The target was an EthD domain-containing protein from Microbacteriaceae, possibly a single domain of it. Its site combined a strand, two helical stretches and nearby loops.

Target sequence: MPIFSFLTTKPSTLPEGTRLYELTPRPHASQKHPLPDDLQRAHYLADGPELLPDAELVIPAEGQLMFERPGSGPGRGGVVRLLLNVRKPGISRDQFARHWREVHAPMAIGMNPHYDYYTTNIATDPDSTWDGVLQEWFPSREAFEEHEAGLGNLKKEVSDDYQHFLADSAECPQWIGVEVES

Starting minibinder, 67 residues: DDDDDDEEEAEELIEHIIFSIRRLIEFIRDNKDAPAYVRMVRWMIKYILRLIRRLARTKGGRAILEE

A model of the two together, with the target as the first chain:
């Protein structure tokens, strides 16, 4: 079970099995508020079996790998787009997780050909502000840029589906992460 | 002018269609046990068909598809 620890400073040591990413914020175009203070200070993410005690925010999660290509994902020199998801008002976290895993993720993976690794991570703390952590992996910066350039509205169904399980996208912060050594 | 832009769009679409078909073939080969496999395949096919329909809207693309 992954534990996501958001950090202000680069830790000098990492627990065994933990990977570290340097984060660059990627504001959503419709984001109407600055990130919360703890996330504004977050410059690193540690992903592993143990929390890091100096973390600004810790999200223990139940992860599920939805899609991978051979030789893809963590430790392979790629780029990850990281999102913190908040569920739609009026649904349970279980309903959020089912829709994401059964409906949205297959659609997103199928309609976004540059993804090479995709995980759904559901927060296990019932009091967590964040319901999920998405990791979308690209094999390179160039592949990410091609994905961002996209063919316009050919994948409108993906963005239209957000209304069925996510809160307003302005409440779902995101970053680009690149793996670094401690 | 307009013909050059149309041919460039058609060529970009063809390259992307080939890339997307290769991805579908690799997925079918390597990911039979993936969660929601059938749904993913259906969406990948739908995306490819949408690219082909977009190609058919170009002058260069219609000529190629009619062959």
């Amino acid at each position: 079970m992954p534990i996501f620890s958001f950090l202000t400073t680069k830790p000098s040591t990492l627990p065994e099995g933990t990977r570290l990413y340097e984060l660059t914020p990627r504001p959503h175009a419709s984001q109407k508020h600055p990130l919360p203070d703890d996330l504004q200070r977050a410059h690193y993410l540690a992903d592993g079996p143990e929390l890091l005690p100096d973390a600004e925010l810790v999200i223990p999660a139940e992860g599920q790998l939805m899609f991978e290509r051979p030789g893809s994902g963590p430790g392979r020199g790629g780029v990850v787009r990281l999102l913190l998801n908040v569920r739609k008002p009026g649904i349970s976290r279980d309903q959020f997780a089912r829709h994401w895993r059964e409906v949205h993720a297959p659609m997103a993976i199928g309609m976004n050909p540059h993804y090479d690794y995709y995980t759904t991570n559901i927060a296990t703390d019932p009091d967590s502000t964040w319901d999920g952590v998405l990791q979308e992996w690209f094999p390179s910066r160039e592949a990410f840029e091609e994905h961002e350039a996209g063919l316009g509205n050919l994948k409108k169904e993906v963005s239209d589906d957000y209304q069925h399980f996510l809160a307003d996208s302005a409440e779902c912060p995101q970053w680009i992460g690149v793996e670094v050594e401690s | 002018d307009d013909d050059d832009d149309d041919e460039e769009e058609a060529e970009e679409l063809i390259e992307h269609i080939i890339f997307s078909i290769r991805r579908l073939i690799e997925f079918i080969r390597d990911n039979k046990d993936a969660p929601a496999y059938v749904r993913m395949v259906r969406w990948m096919i739908k995306y490819i068909l949408r690219l082909i329909r977009r190609l058919a809207r170009t002058k260069g693309g219609r000529a190629i598809l009619e062959e």

Every structure and binding outcome here was computed, and none was measured. The binder's first helix lay against target F67, R69, P113 and H114, while its second ran across target P106 to M111 and on to L154 and E157. Each mutant was made from the best design so far, the parent sequence, and mutations were carried forward only where stated.

## Mutant 1: R50G

Given R50G, the model expected greatly diminished binding. In the binder's second helix, R50 had touched target M111 and L154, hydrogen-bonded to the L154 backbone and formed a salt bridge with E157. Glycine removed that side chain and may have loosened the helix; no reliable pose emerged.

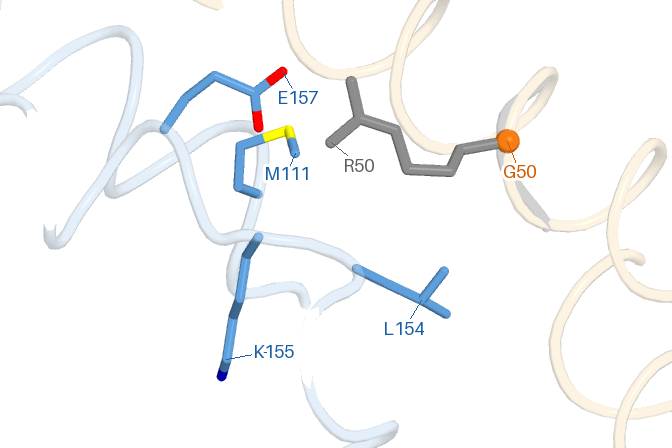
R50G overlaid on the parent's pose, with the old side chain gray, the new residue orange and target M111, L154 and E157 blue. The close-ups each come from a single predicted structure, whose polar contacts are dashed; a bond that most other predictions lack is treated as absent in the text.

## Mutant 2: E26R+R39F+R50E

Against the parent sequence, E26R+R39F+R50E was predicted to bind far more weakly. The charge reversals broke the salt bridges to target R69 and E157, probably the main cost. Binder F39 still touched target P106 but lacked arginine's hydrogen bond to the E102 backbone.

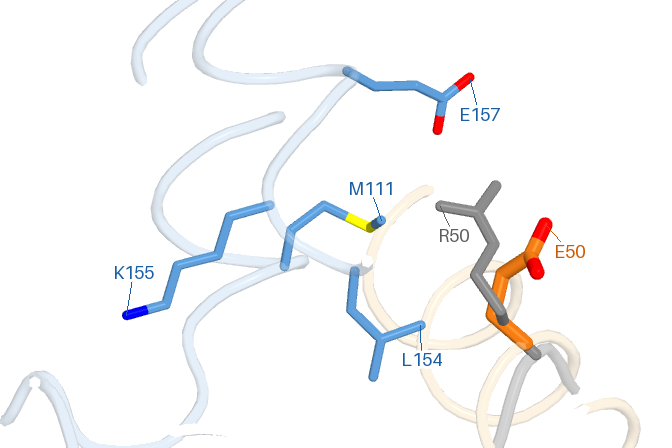
R50E beside target M111, L154 and E157.

## Mutant 3: F19Q+E26Y+A34P

F19Q+E26Y+A34P was evaluated, and the computed call was unfavorable. Binder F19 had rested on target P113 and H114, which glutamine only grazed. The salt bridge to target R69 also went, as did the binder loop's contacts with target M66 and P106, so no single mutation could be blamed.

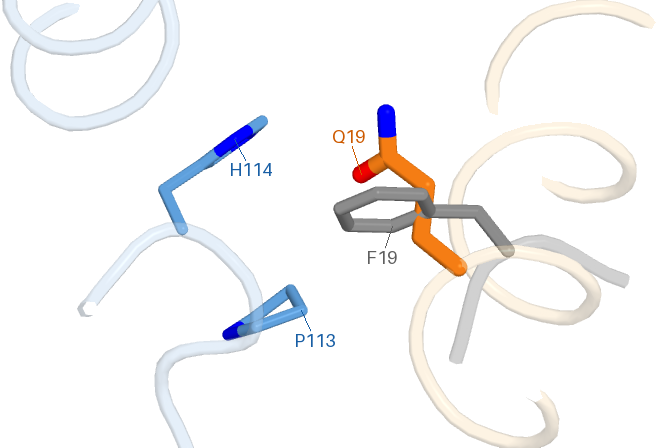
F19Q beside target P113 and H114.

## Mutant 4: L13I+F27H+R50W

Carrying L13I+F27H+R50W, the binder was expected to be weaker than the parent sequence. Binder position 13 was peripheral, and H27 still met target F67. The tryptophan reached target G152 and L154 without arginine's hydrogen bond or salt bridge, suggesting that bulk was a poor substitute.

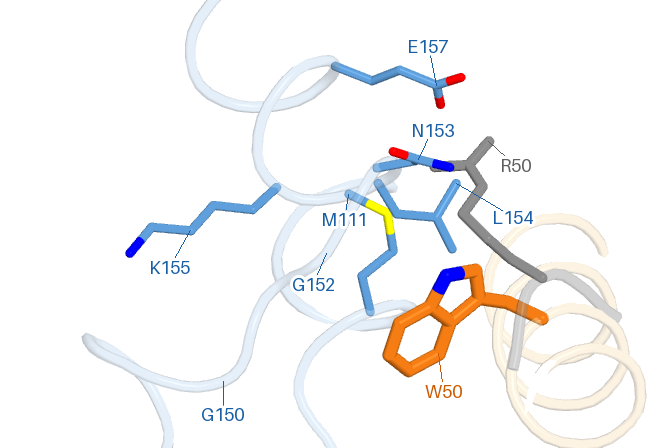
R50W with target G152, L154 and E157.

## Mutant 5: N31V

The N31V change seemed to hurt predicted binding badly. Binder N31 had only brushed target F67 and E68, yet with valine there, binder P35 and A36 came away from target M66 and P106. Perhaps the branched side chain disfavored the loop shape that asparagine allowed.

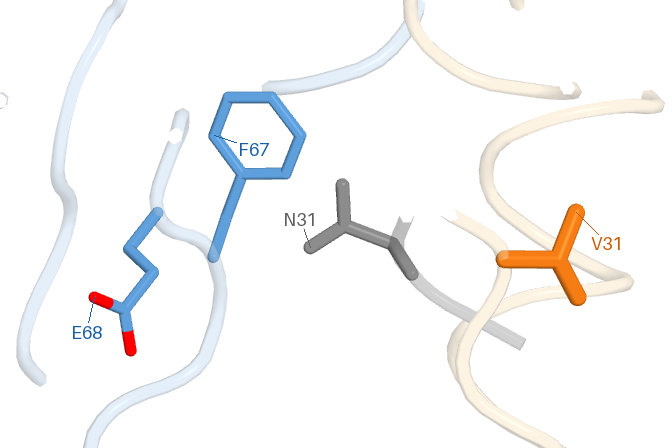
N31V near target F67 and E68.

## Mutant 6: R50T

With R50T, the model expected diminished binding. Threonine made no lasting target contact, and binder W43 lost touch with target E157. A short, neutral side chain apparently could not replace arginine's reach and charge.

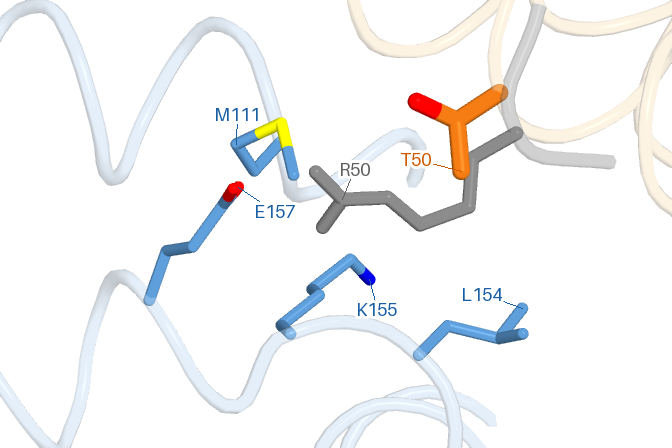
R50T with target M111, L154 and E157.

## Mutant 7: R23P+F27Y+M40F

R23P+F27Y+M40F came out far weaker than the parent sequence in the prediction, and could not be placed reliably. Proline removed binder R23's hydrogen bonds to the target backbone and probably distorted the first helix. Phenylalanine may also have crowded target M66, P106 and I109, where methionine had fitted.

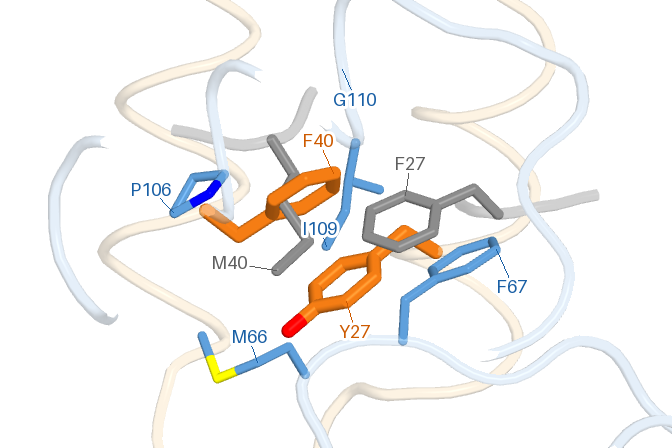
M40F and F27Y with target M66, F67, P106 and I109.

## Mutant 8: N31R+R39N+M40V

For N31R+R39N+M40V, the computed verdict was strongly unfavorable. Binder R39 and M40 had both leaned on target P106, and shorter replacements may have fallen short of it. With the binder's loop also changed and no dependable pose, the cause stayed open.

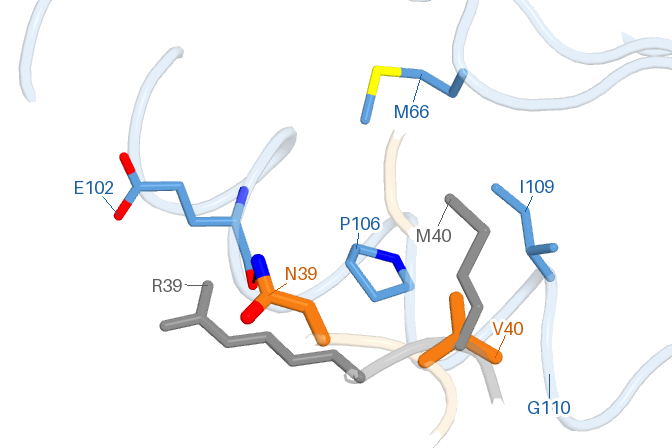
M40V and R39N with target M66, E102, P106 and I109.

## Mutant 9: D30E

Carrying D30E, the design was modelled as a much weaker binder than the parent sequence, with an uncertain pose. Binder D30, late in the first helix, had only skimmed target P70, and glutamate kept its charge. The contacts did not explain this one.

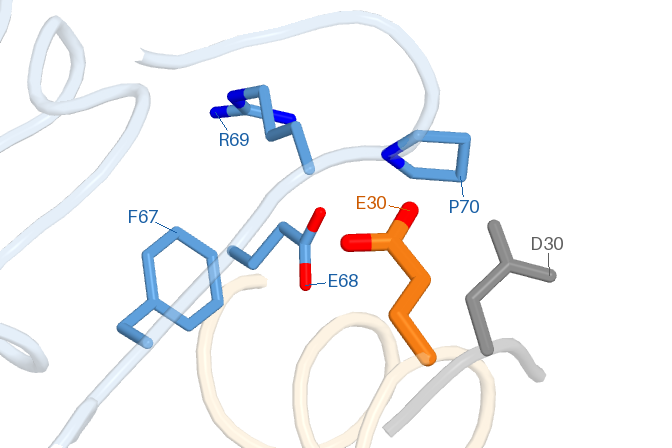
D30E near target E68, R69 and P70.

## Mutant 10: R23A

The R23A change appeared to hurt modelled binding. Binder R23 had hydrogen-bonded to the backbone of target I109, N112 and P113, although it sat near the similarly charged target R69. Alanine removed that repulsion, but losing the bonds and most of the packing presumably cost more.

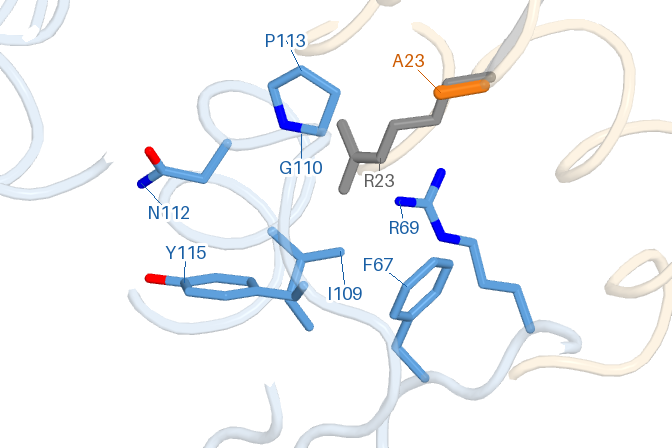
R23A with target R69, I109, N112 and P113.

## Mutant 11: F19L

Given F19L, binding was expected to fall. Leucine kept contact with target P113 but not H114, and binder R23 lost its hydrogen bond to target P113. The flat aromatic ring seemed to offer something that hydrophobicity alone did not.

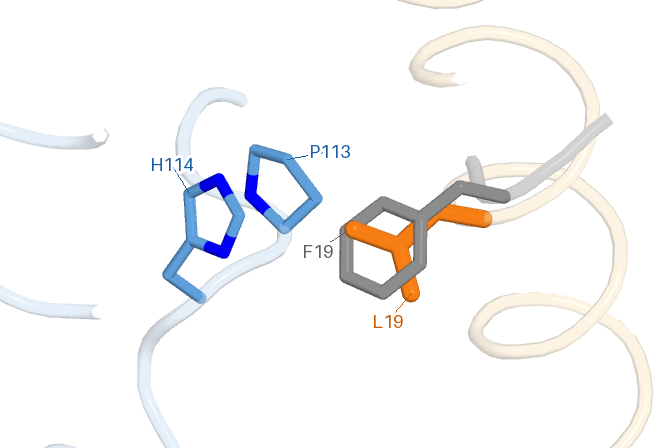
F19L next to target P113 and H114.

## Mutant 12: L13P+E26L+P35N

Compared with the parent sequence, L13P+E26L+P35N was predicted to bind much more weakly, and its placement was unresolved. It put proline inside the first helix, removed the acidic partner of target R69 and replaced the ring resting on target M66. Any of these could have contributed.

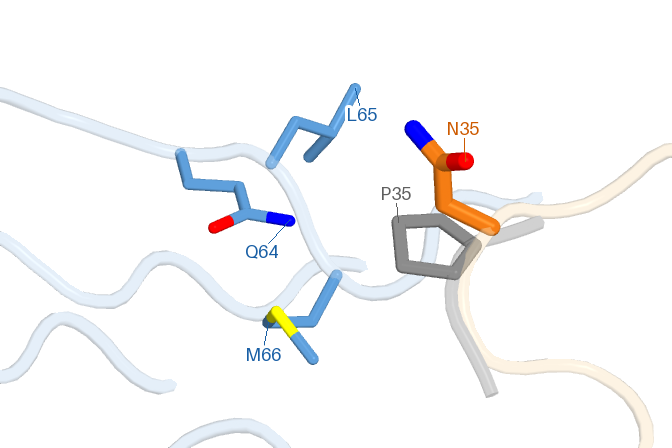
P35N overlaid on the parent's pose, near target Q64, L65 and M66.

## Mutant 13: R23Y

R23Y was evaluated, and the computed call was favorable. Tyrosine settled against target F67, N112 and P113 and kept the hydrogen bonds to the I109 and N112 backbone, though not to P113. Binder H16, D30 and N31 gained packing with target P113, P70 and F67, respectively. Like alanine, tyrosine removed the positive charge beside target R69, but it also filled the space and still hydrogen-bonded, which likely made the difference. This became the parent sequence.

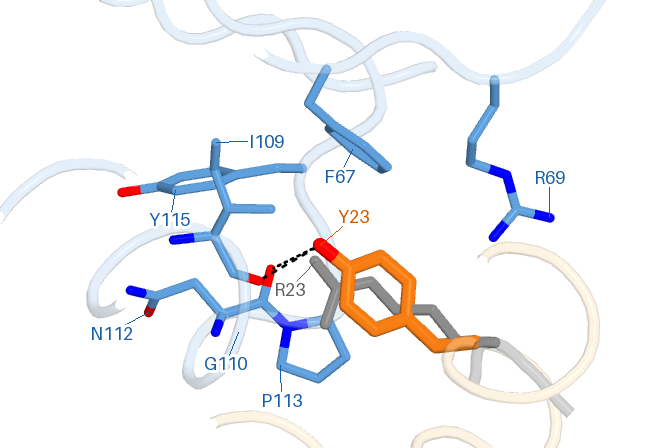
R23Y with target F67, R69, I109, N112 and P113.

## Mutant 14: P35G+K46R+Y47L

Carrying P35G+K46R+Y47L, the binder was expected to be far weaker than the new parent sequence. Binder Y47 had spanned target M111, P113 and L154, a broad surface for leucine to cover, and glycine may have slackened the loop by target M66. No trustworthy pose was available to check either idea.

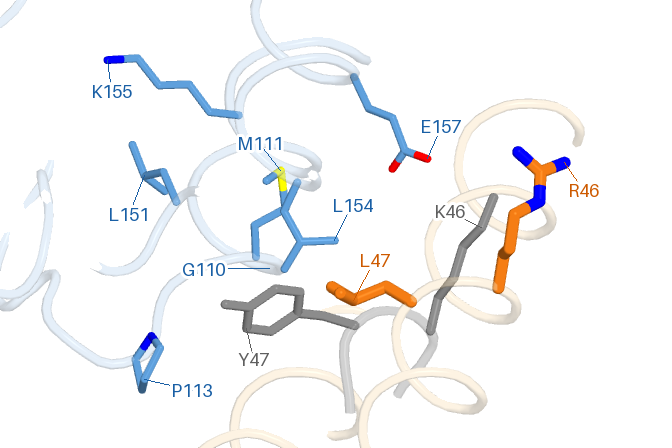
Y47L and K46R with target M111, P113, L154 and E157.

## Mutant 15: E15K

The E15K change seemed to damage predicted binding severely, leaving the pose uncertain. Binder E15 had no persistent target contact, so the interface offered no explanation. Reversing its charge might have disturbed the binder's own fold.

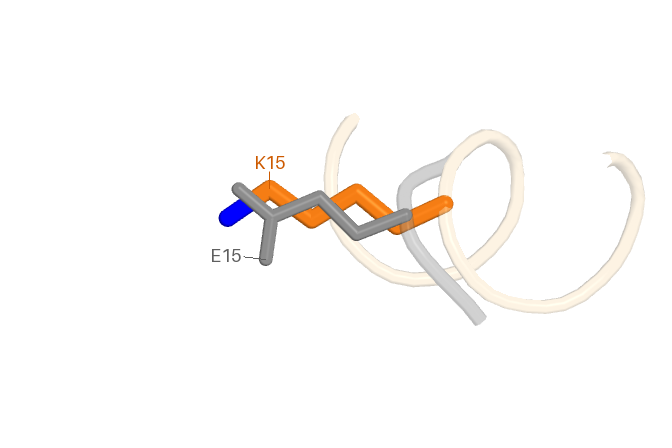
E15K, with no target residue close enough to draw.

## Mutant 16: M40Q

Given M40Q, the model expected sharply reduced binding and found no convincing pose. Binder M40 had nestled among target M66, P106 and I109. Glutamine is similar in size, so the likely problem was burying a polar amide in that hydrophobic patch.

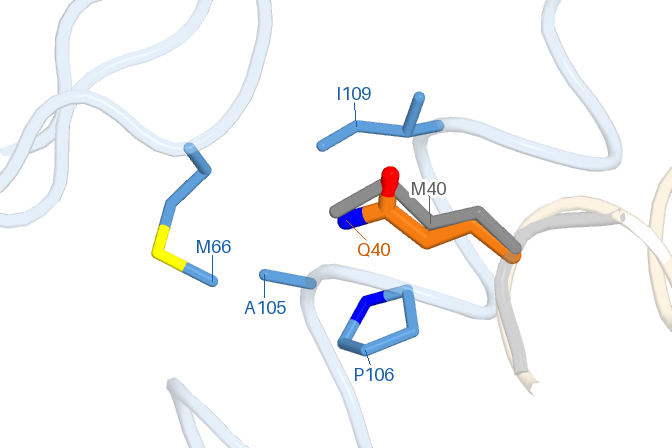
M40Q overlaid on the parent's pose, with target M66, P106 and I109.

## Mutant 17: F19V+F27Y+R54T

Versus the parent sequence, F19V+F27Y+R54T was computed to bind far more weakly. Binder Y27 and T54 kept the contacts with target F67 and L154, respectively, but valine missed target H114, as leucine had. Binder N31 also lost its hold on target F67 and the E68 backbone, so the damage may have been shared.

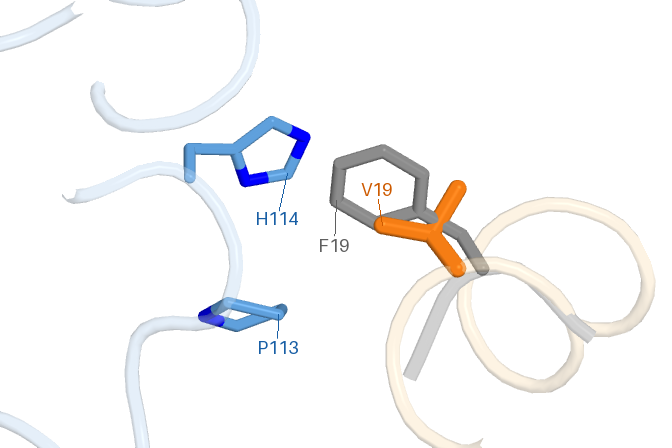
F19V beside target P113 and H114.

## Mutant 18: R39L+W43Y+L51I

For R39L+W43Y+L51I, the predicted effect on binding was favorable. Along the binder's second helix, L39 stayed on target P106, Y43 covered target M107, G110 and M111 without tryptophan's E157 contact, and I51 only grazed target L154. The contacts did not explain the gain or single out a mutation. All three were kept.

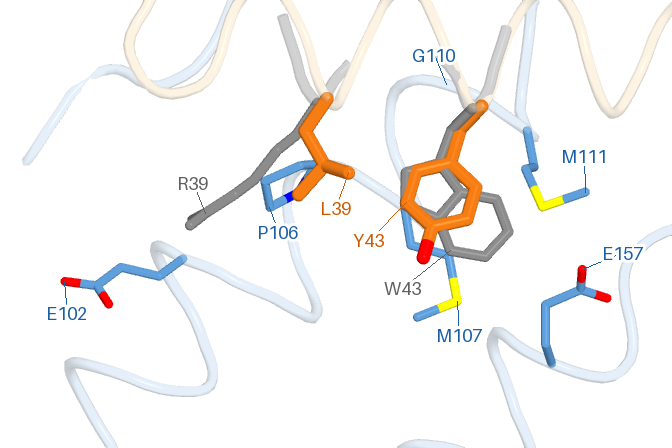
W43Y and R39L with target P106, M107, G110 and M111.

## What the predictions favored

The best design was R23Y+R39L+W43Y+L51I, predicted to bind far better than the start, with a confidently modelled interface.

Final sequence: DDDDDDEEEAEELIEHIIFSIRYLIEFIRDNKDAPAYVLMVRYMIKYILRIIRRLARTKGGRAILEE

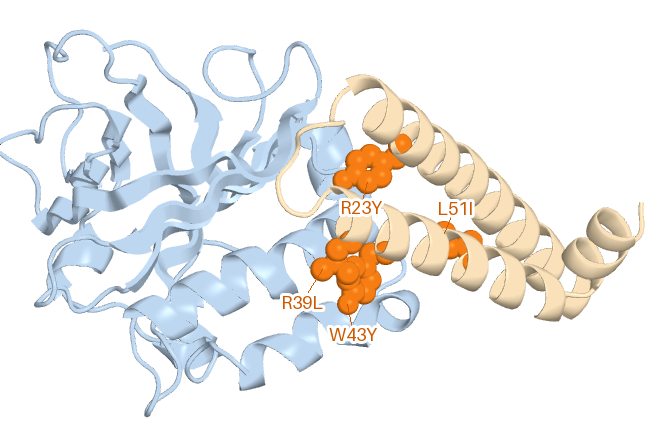
The final complex, with the target pale blue, the binder pale orange and side chains changed from the start as orange spheres.

On the binder's first helix, the predictions favored phenylalanine at 19 against target P113 and H114, and a neutral, hydrogen-bonding aromatic at 23. On the second, they favored hydrophobic methionine at 40 among target M66, P106 and I109, and arginine at 50 reaching target L154 and E157. Binder E26 paired with target R69, and aromatics at binder 27, 43 and 47 covered target F67 and the surface around M111, though none of these was tested alone.

The predictions argued against shrinking binder 19, making 40 polar or replacing R50 and, less directly, against helix prolines and reversed salt bridges. They also favored leaving binder E15, D30 and N31 alone, since even positions with little target contact were sensitive to mutation.